# Mutating a minibinder against a Stage 0 sporulation protein A homolog

A proline in a surface loop, with a glutamate close by on either side, marks the binding site on this target, the Stage 0 sporulation protein A homolog from Eubacteriales. A 70-residue helical minibinder lies across that loop and the surface around it.

Target sequence, possibly a single domain of the protein: MRILIAEDDLANAKFLSKYLGKFGEVVVTKDGIEAVDAFVNALEYGEPFELCCLDIMMPKIDGYKALSSIRSAERKHGVSRMLRTKVIMTSALDEASFDSSVASDDYDDYICKPIDIMKFNEILKNLDII

Starting binder: DEYDEAYEYFKKHPSRRIRRRLRVLIIRFLKSKRGRERKMKIIRKFLRKIRKGKVDPKKDVEEFLRKLAQ

Here is the predicted structure of the unmutated complex.
């Protein structure tokens, strides 16, 4: 299983990489452009990610723009909603704020920072990652 | 499409590893024109077994994945 982490906070990136590294190969990127490039390259080489953890607030392009580019690349290659990479958005915003600012089918779940392991595990189980 | 129908069958498969493997193989198929007709024949043969209810959940699944990976 290949996992993409897009996170500019070094401590959070290290935490996610160590935790998710138990389940598969982790690729870490630090901004939205790197995240899209890594995703598209993996798709082009026939080694798609199963999971992407995508920070909303990243340098260069934000997580919402990165997500839109990722879904666009999947559509371009004929990848259906059933086959798409599972995307978890990470945010410093609380759930009520996040829900009111975004009504999108492009992501599969979200989690607020600091990441609660118990809640993260439930999300991973619900998405059939673990 | 017929590959989505094959994938729907696999969503119920107990092995997460097998479900992920099929996802990767279908994505590779969607991107490549090479061997597409041969791979469609493989998919259609498997779908006929699904529709007849005659899939061996281990042997037929393993053979399907092996042939699709070639």
């Amino acid at each position: 299983m290949r996992i993409l982490i897009a996170e500019d906070d070094l401590a959070n990136a290290k935490f996610l990489s160590k935790y998710l590294g138990k389940f598969g190969e982790v690729v870490v990127t630090k901004d939205g452009i790197e995240a899209v490039d890594a995703f598209v390259n993996a798709l082009e080489y026939g080694e798609p990610f199963e999971l992407c953890c995508l920070d909303i607030m990243m340098p260069k392009i934000d997580g919402y723009k990165a997500l839109s580019s990722i879904r666009s690349a999947e559509r371009k290659h004929g990848v259906s909603r059933m086959l798409r990479t599972k995307v978890i958005m990470t945010s410093a915003l609380d759930e009520a704020s996040f829900d009111s600012s975004v009504a999108s089918d492009d992501y599969d779940d979200y989690i607020c920072k600091p990441i609660d392991i118990m809640k993260f595990n439930e999300i991973l189980k619900n998405l059939d990652i673990i | 499409d017929e590959y989505d129908e094959a994938y729907e069958y696999f969503k119920k498969h107990p092995s997460r590893r097998i479900r992920r493997r099929l996802r990767v193989l279908i994505i590779r198929f969607l991107k490549s024109k090479r061997g597409r007709e041969r791979k469609m024949k493989i998919i259609r043969k498997f779908l006929r077994k699904i529709r007849k209810g005659k899939v061996d959940p281990k042997k037929d699944v393993e053979e399907f994945l092996r042939k699709l990976a070639q």

All structures and binding effects here are computed, and none is an experimental result.

The binder's first helix rests against target Ser80, Met82 and Leu83. Its second helix runs from target Asp128 and Ile130, past Glu50 and the proline, Pro48, to Glu44. Each step mutates the baseline, meaning the best binder so far.

## Step 1: Tyrosine 7 to leucine

Leucine at position 7 scores level with the baseline and is not kept. Both side chains lie against target Met82 and Leu83, which suggests that this first-helix position can supply its nonpolar contact without a ring or hydroxyl.

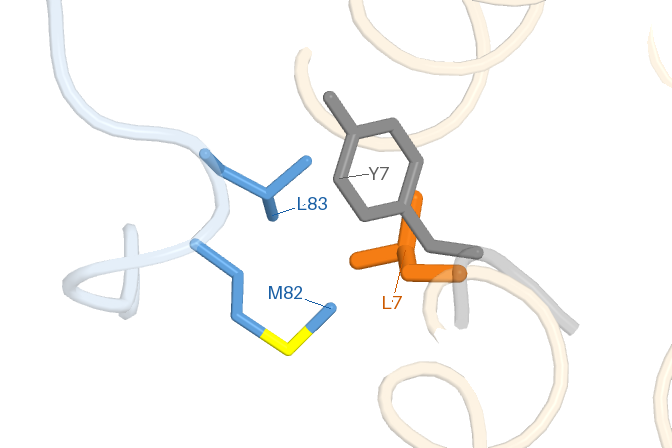
Tyrosine 7 to leucine, with the old side chain in gray, the new one in orange, and target Met82 and Leu83 in blue. The close-ups each come from a single predicted structure, whose polar contacts are dashed; some don't hold up in repeat predictions, and the text doesn't count them.

## Step 2: Arginine 28 to leucine

Leucine at position 28 is predicted to destabilize the complex greatly. Arg28, on the binder's second helix, touches target Gly46, hydrogen-bonds to its backbone and forms a salt bridge with Glu47. The mutant cannot be placed reliably on the target, plausibly because leucine can make neither polar interaction. Arginine stays.

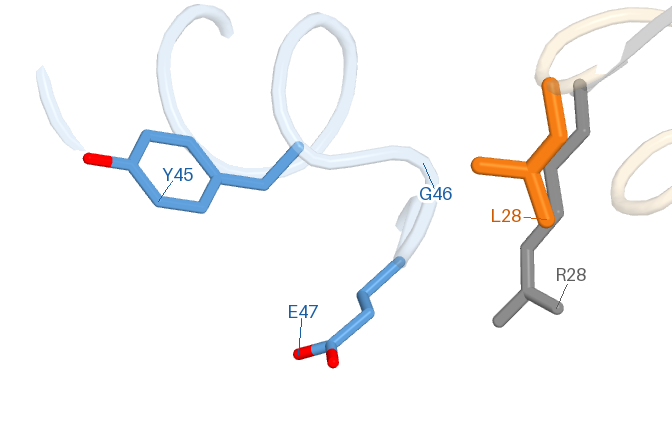
Arginine 28 to leucine, beside target Tyr45, Gly46 and Glu47.

## Step 3: Lysine 31 to isoleucine

Isoleucine at position 31 scores far above the baseline and is carried forward. Lys31, at the end of the binder's second helix, touches target Glu44 and hydrogen-bonds to its backbone. Isoleucine gives up that bond but rests against both Glu44 and His77, while binder Leu30 gains contact with target Val79. A compact nonpolar side chain seems to seat this end of the helix better.

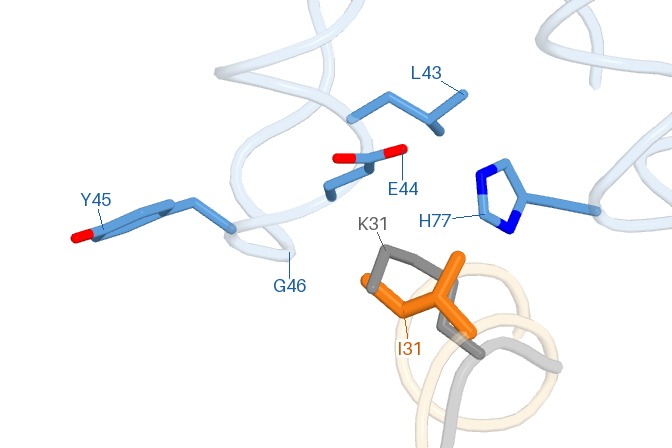
Lysine 31 to isoleucine, with target Leu43 through Gly46 and His77.

## Step 4: Arginine 19 to leucine, isoleucine 27 to tryptophan, arginine 28 to glutamine, leucine 30 to serine

The predicted effect of these mutations is strongly negative, and all are dropped. In the baseline, binder Arg19 and Arg28 pair with target Asp128 and Glu47, while binder Ile27 and Leu30 cover target Pro48 and Val79. The mutant has no dependable binding geometry. Lost charges, crowding by tryptophan and serine's small polar side chain could each contribute.

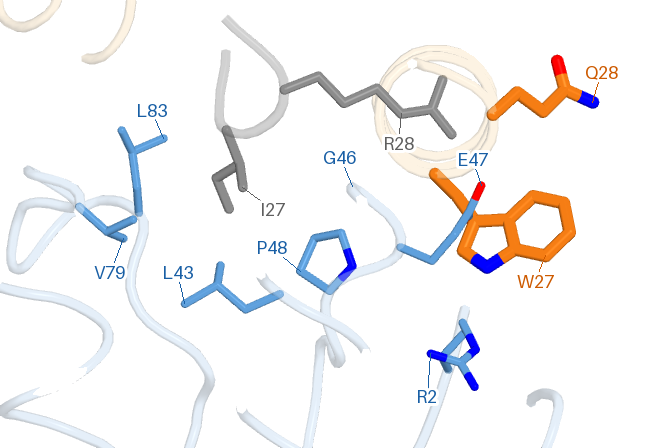
Isoleucine 27 to tryptophan and arginine 28 to glutamine, overlaid on the earlier pose near target Gly46, Glu47 and Pro48.

## Step 5: Lysine 11 to glutamate, arginine 16 to lysine, arginine 28 to tyrosine, leucine 30 to glutamate

This variant scores far below the baseline and is discarded. The original side chains meet, in order, target Met82, Asp128 and Ile130, Gly46 and Glu47, and Val79. Where their replacements sit is uncertain. Adding glutamates against an acidic site may be costly, though losing binder Arg28 could be enough, as in step 2.

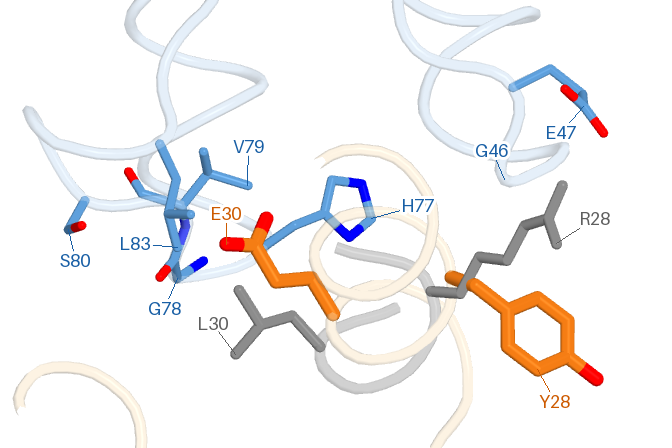
Arginine 28 to tyrosine and leucine 30 to glutamate, overlaid on the earlier pose near target Gly46, Glu47 and Val79.

## Step 6: Valine 24 to threonine, glutamate 62 to arginine

The predicted effect of this pair is neutral, so the baseline stands. Binder Val24 rests on target Pro48, whereas the similarly sized but more polar threonine only grazes Pro48 and Gly46. Position 62, in the binder's fourth helix, makes no lasting target contact with either charge.

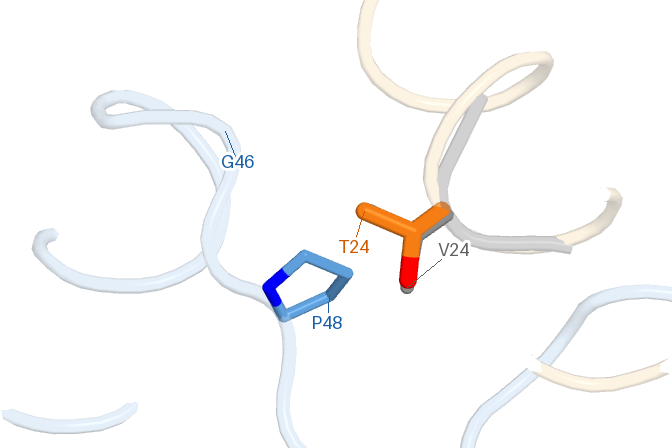
Valine 24 to threonine, beside target Gly46 and Pro48.

## Step 7: Aspartate 4 to leucine, glutamate 8 to methionine, arginine 16 to histidine, arginine 23 to aspartate

Together these are predicted to destabilize the complex severely, and none is kept. In the baseline, binder Asp4 hydrogen-bonds to target Ser80, Glu8 touches target Met82, and Arg16 engages target Asp128 and Ile130. Binder Arg23 hydrogen-bonds to target Thr85 and the backbones of Phe49 and Leu83. A short, negative aspartate is unlikely to reproduce that network, but with several changes and no trustworthy placement, it remains only a suspect.

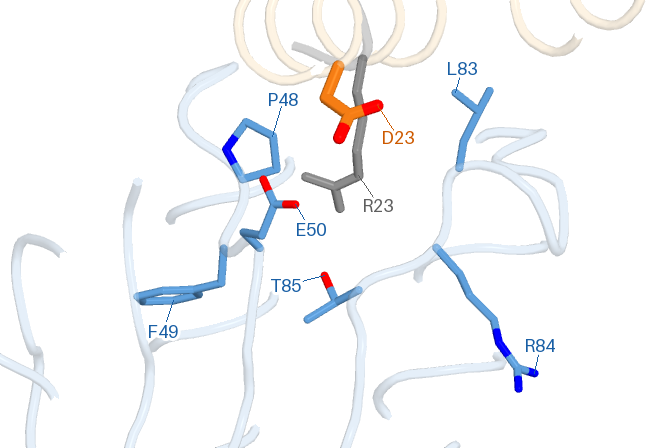
Arginine 23 to aspartate, overlaid on the earlier pose near target Phe49, Glu50, Leu83 and Thr85.

## Step 8: Glutamate 8 to arginine

Arginine at position 8 scores about the same as the baseline and is not adopted. Either residue leans on target Met82, probably through the carbon portion of its side chain, which would explain why reversing the charge matters little.

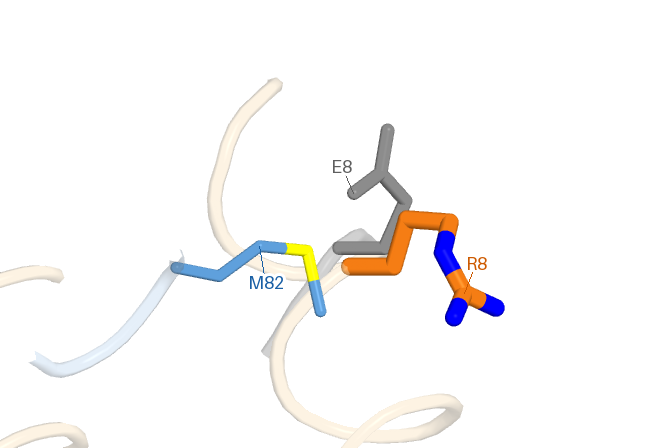
Glutamate 8 to arginine, next to target Met82.

## Step 9: Arginine 19 to glutamine, arginine 20 to lysine, isoleucine 26 to tyrosine, isoleucine 27 to phenylalanine

This combination scores far below the baseline, which is retained. Binder Arg19 pairs with target Asp128, and Arg20 touches target Met1 and Glu50 while hydrogen-bonding to the Ile129 backbone. Binder Ile26 and Ile27 sit on target Leu83 and Pro48. No convincing arrangement emerges for the mutant. It may suffer from lost polar contacts, oversized rings, or both.

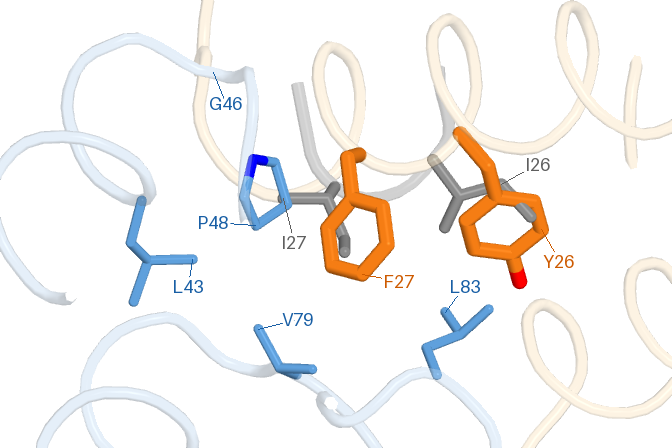
Isoleucine 26 to tyrosine and isoleucine 27 to phenylalanine, near target Pro48, Val79 and Leu83.

## Step 10: Arginine 16 to leucine, leucine 47 to valine

This pair is predicted to stabilize the complex, and both mutations enter the baseline. Binder Arg16 forms a salt bridge with target Asp128 and hydrogen-bonds to the backbones of Asp128 and Ile130. Leucine loses those interactions yet still lies against both residues, perhaps favorably because it is less flexible and sheds water more easily. Binder position 47, in the third helix, has no persistent target contact before or after, but its share of the gain cannot be separated.

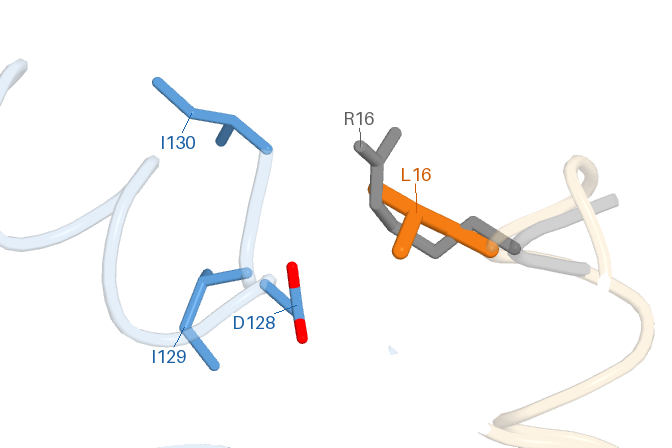
Arginine 16 to leucine, with target Asp128, Ile129 and Ile130.

## Step 11: Valine 24 to threonine

On its own, threonine at position 24 leaves predicted stability essentially unchanged, and valine stays. Contact with target Pro48 loosens to a light brush with Gly46, Pro48 and Glu50. As in step 6, valine's closer fit appears dispensable.

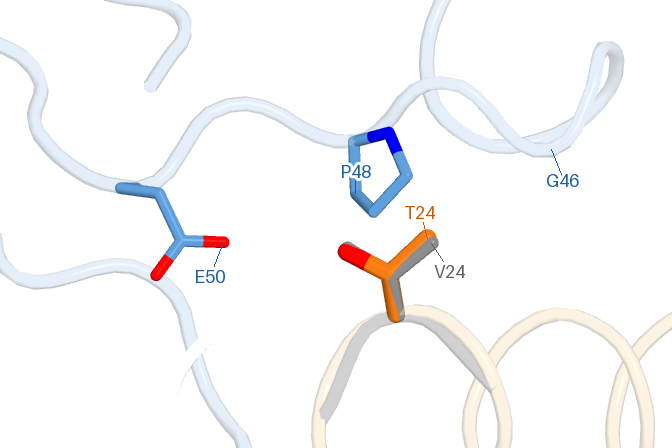
Valine 24 to threonine, near target Gly46, Pro48 and Glu50.

## Step 12: Arginine 19 to alanine, valine 24 to threonine

These two mutations have a large negative predicted effect and are rejected. Binder Ala19 loses arginine's salt bridge to target Asp128, while Thr24 again only skims the target. Binder Leu16 also loses target Ile130, and binder Arg23 loses its close packing against target Glu50. Binder Lys11 picks up a salt bridge to Asp128, evidently without compensating. Since threonine alone is neutral on this baseline, removing Arg19 is the likely cause.

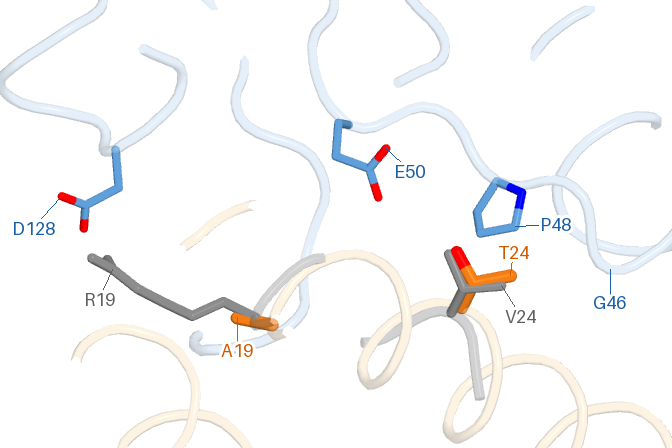
Arginine 19 to alanine and valine 24 to threonine, with target Pro48, Glu50 and Asp128.

## Step 13: Arginine 23 to tyrosine

Tyrosine at position 23 scores far below the baseline, so arginine remains. The ring touches target Pro48, Glu50 and Leu83, and a hydrogen bond to the Leu83 backbone survives. However, arginine's salt bridge to target Glu50 and its bonds to Phe49 and Thr85 disappear. Binder Leu16 and Arg19 also lose their hold around target Asp128, suggesting that the helix shifts. New contacts from binder Arg20 to target Glu50 and from binder Ile27 to target Val79 do not make up the difference.

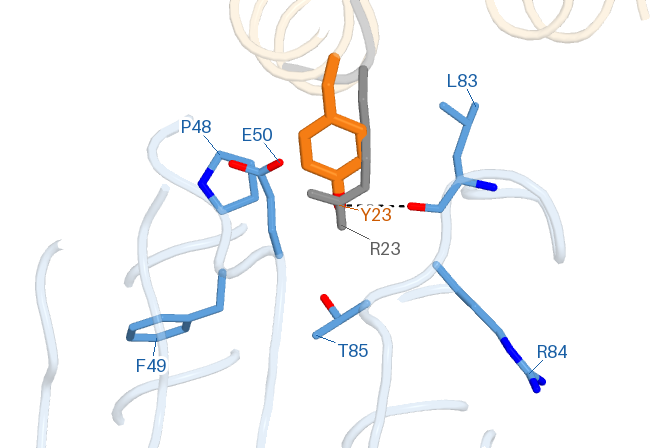
Arginine 23 to tyrosine, among target Pro48, Phe49, Glu50, Leu83 and Thr85.

## Step 14: Alanine 6 to valine, leucine 30 to isoleucine

This variant scores on a par with the baseline and is set aside. Binder position 6 has no sustained target contact in either form. At binder position 30, isoleucine trades target Val79 for neighboring Gly78, apparently an even exchange.

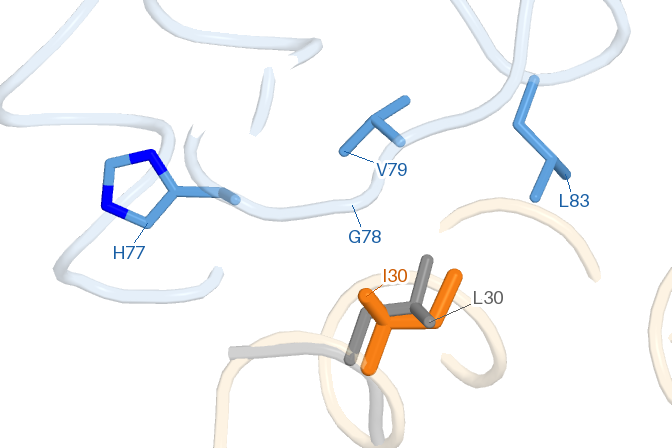
Leucine 30 to isoleucine, beside target His77, Gly78 and Val79.

## Step 15: Isoleucine 31 to tyrosine

Tyrosine at position 31 is predicted to destabilize the complex sharply and is not kept. It retains isoleucine's contacts with target Glu44 and His77, reaches Leu43 and adds a hydrogen bond to His77. These contacts do not explain the loss, a reminder that extra interactions need not improve a design.

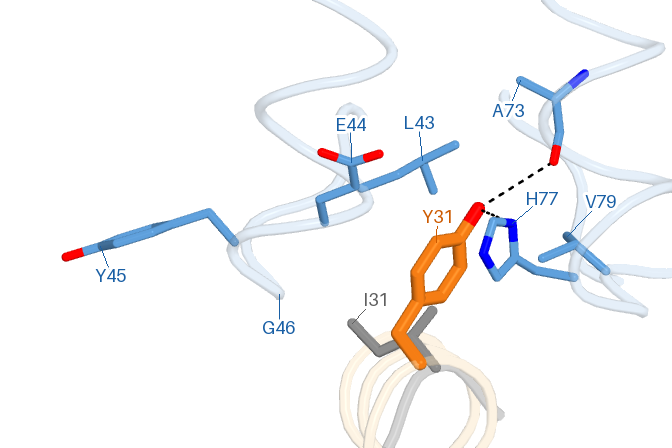
Isoleucine 31 to tyrosine, with target Leu43, Glu44 and His77.

## Step 16: Arginine 23 to phenylalanine, isoleucine 27 to methionine

The predicted effect of the pair is strongly negative, leaving the baseline in place. The mutant's position on the target is unresolved. Phenylalanine has no means of replacing binder Arg23's hydrogen bonds or salt bridge, consistent with step 13. Methionine may also fit target Pro48 less well than isoleucine, but it is not tested alone.

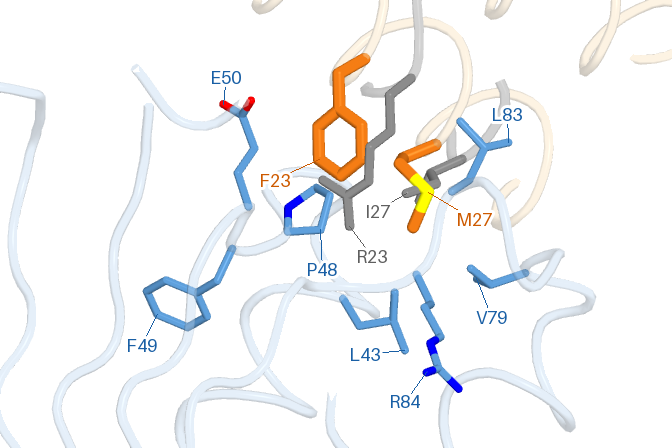
Arginine 23 to phenylalanine and isoleucine 27 to methionine, near target Pro48, Phe49, Glu50 and Leu83.

## Step 17: Leucine 22 to valine, valine 24 to threonine, leucine 30 to isoleucine, serine 32 to phenylalanine

This set scores above the baseline and is carried forward whole. Binder Phe32, in the loop after the second helix, settles against target Gly46, whereas serine has no regular partner. Binder Ile30 moves from target Val79 to Gly78, Thr24 makes only glancing contact, and position 22 stays out of steady contact. Binder Arg23 packs less closely on target Glu50 but keeps the salt bridge.

Glycine leaves its backbone open to a flat ring, and the mutations at 24 and 30 appear earlier in neutral variants. Phe32 is therefore a plausible source of the gain, although no variant isolates it.

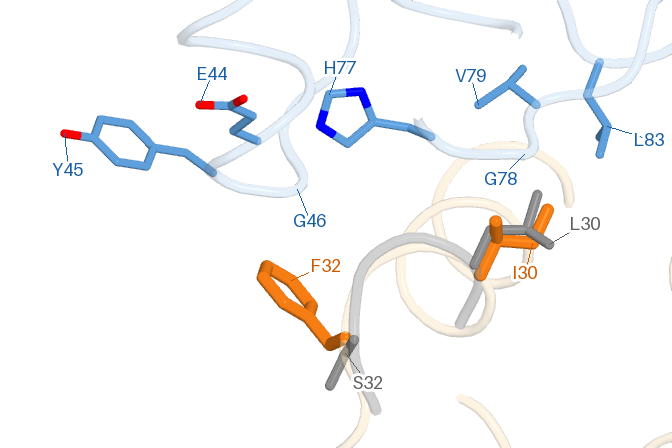
Leucine 30 to isoleucine and serine 32 to phenylalanine, near target Gly46, Gly78 and Val79.

## The resulting design

The best design overall comes from step 17: DEYDEAYEYFKKHPSLRIRRRVRTLIIRFIIFKRGRERKMKIIRKFVRKIRKGKVDPKKDVEEFLRKLAQ

It scores far above the starting binder and carries the new residues Leu16, Val22, Thr24, Ile30, Ile31, Phe32 and Val47. In its confidently predicted interface, binder Ile31 now rests on target Leu43, and binder Arg28 holds target Gly46 without the Glu47 salt bridge.

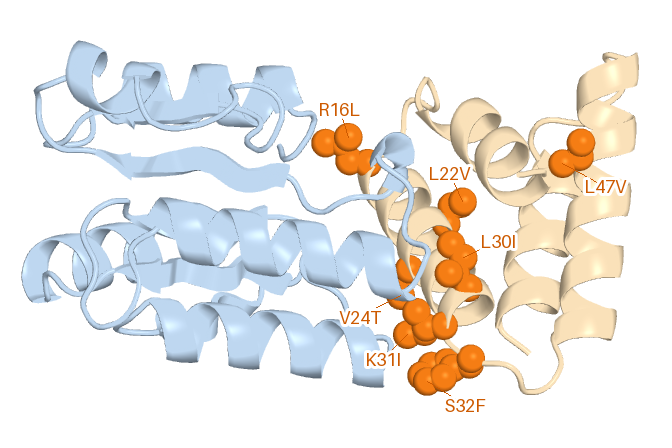
The final complex, with the target in pale blue, the binder in pale orange and the mutated side chains as orange spheres.

## What this target wants from a binder

The predictions favor a helix with arginines along its middle and nonpolar side chains at its ends. Binder Arg23 bridges target Phe49, Glu50, Leu83 and Thr85, Arg19 pairs with target Asp128, and Arg28 hydrogen-bonds to the target's Gly46 backbone. Every variant that replaces one of them scores far lower. Binder Arg20, Ile26 and Ile27 also line the interface, though their individual importance is untested.

At the ends, the clearest preference is for compact, nonpolar isoleucine at binder position 31. Leucine at 16 and phenylalanine at 32 belong to favorable combinations. Binder positions 7, 8, 24 and 30 tolerate leucine, arginine, threonine and isoleucine, respectively.

The predictions argue against lysine or tyrosine at position 31, and above all against trading the arginines at 19, 23 or 28 for neutral or acidic side chains.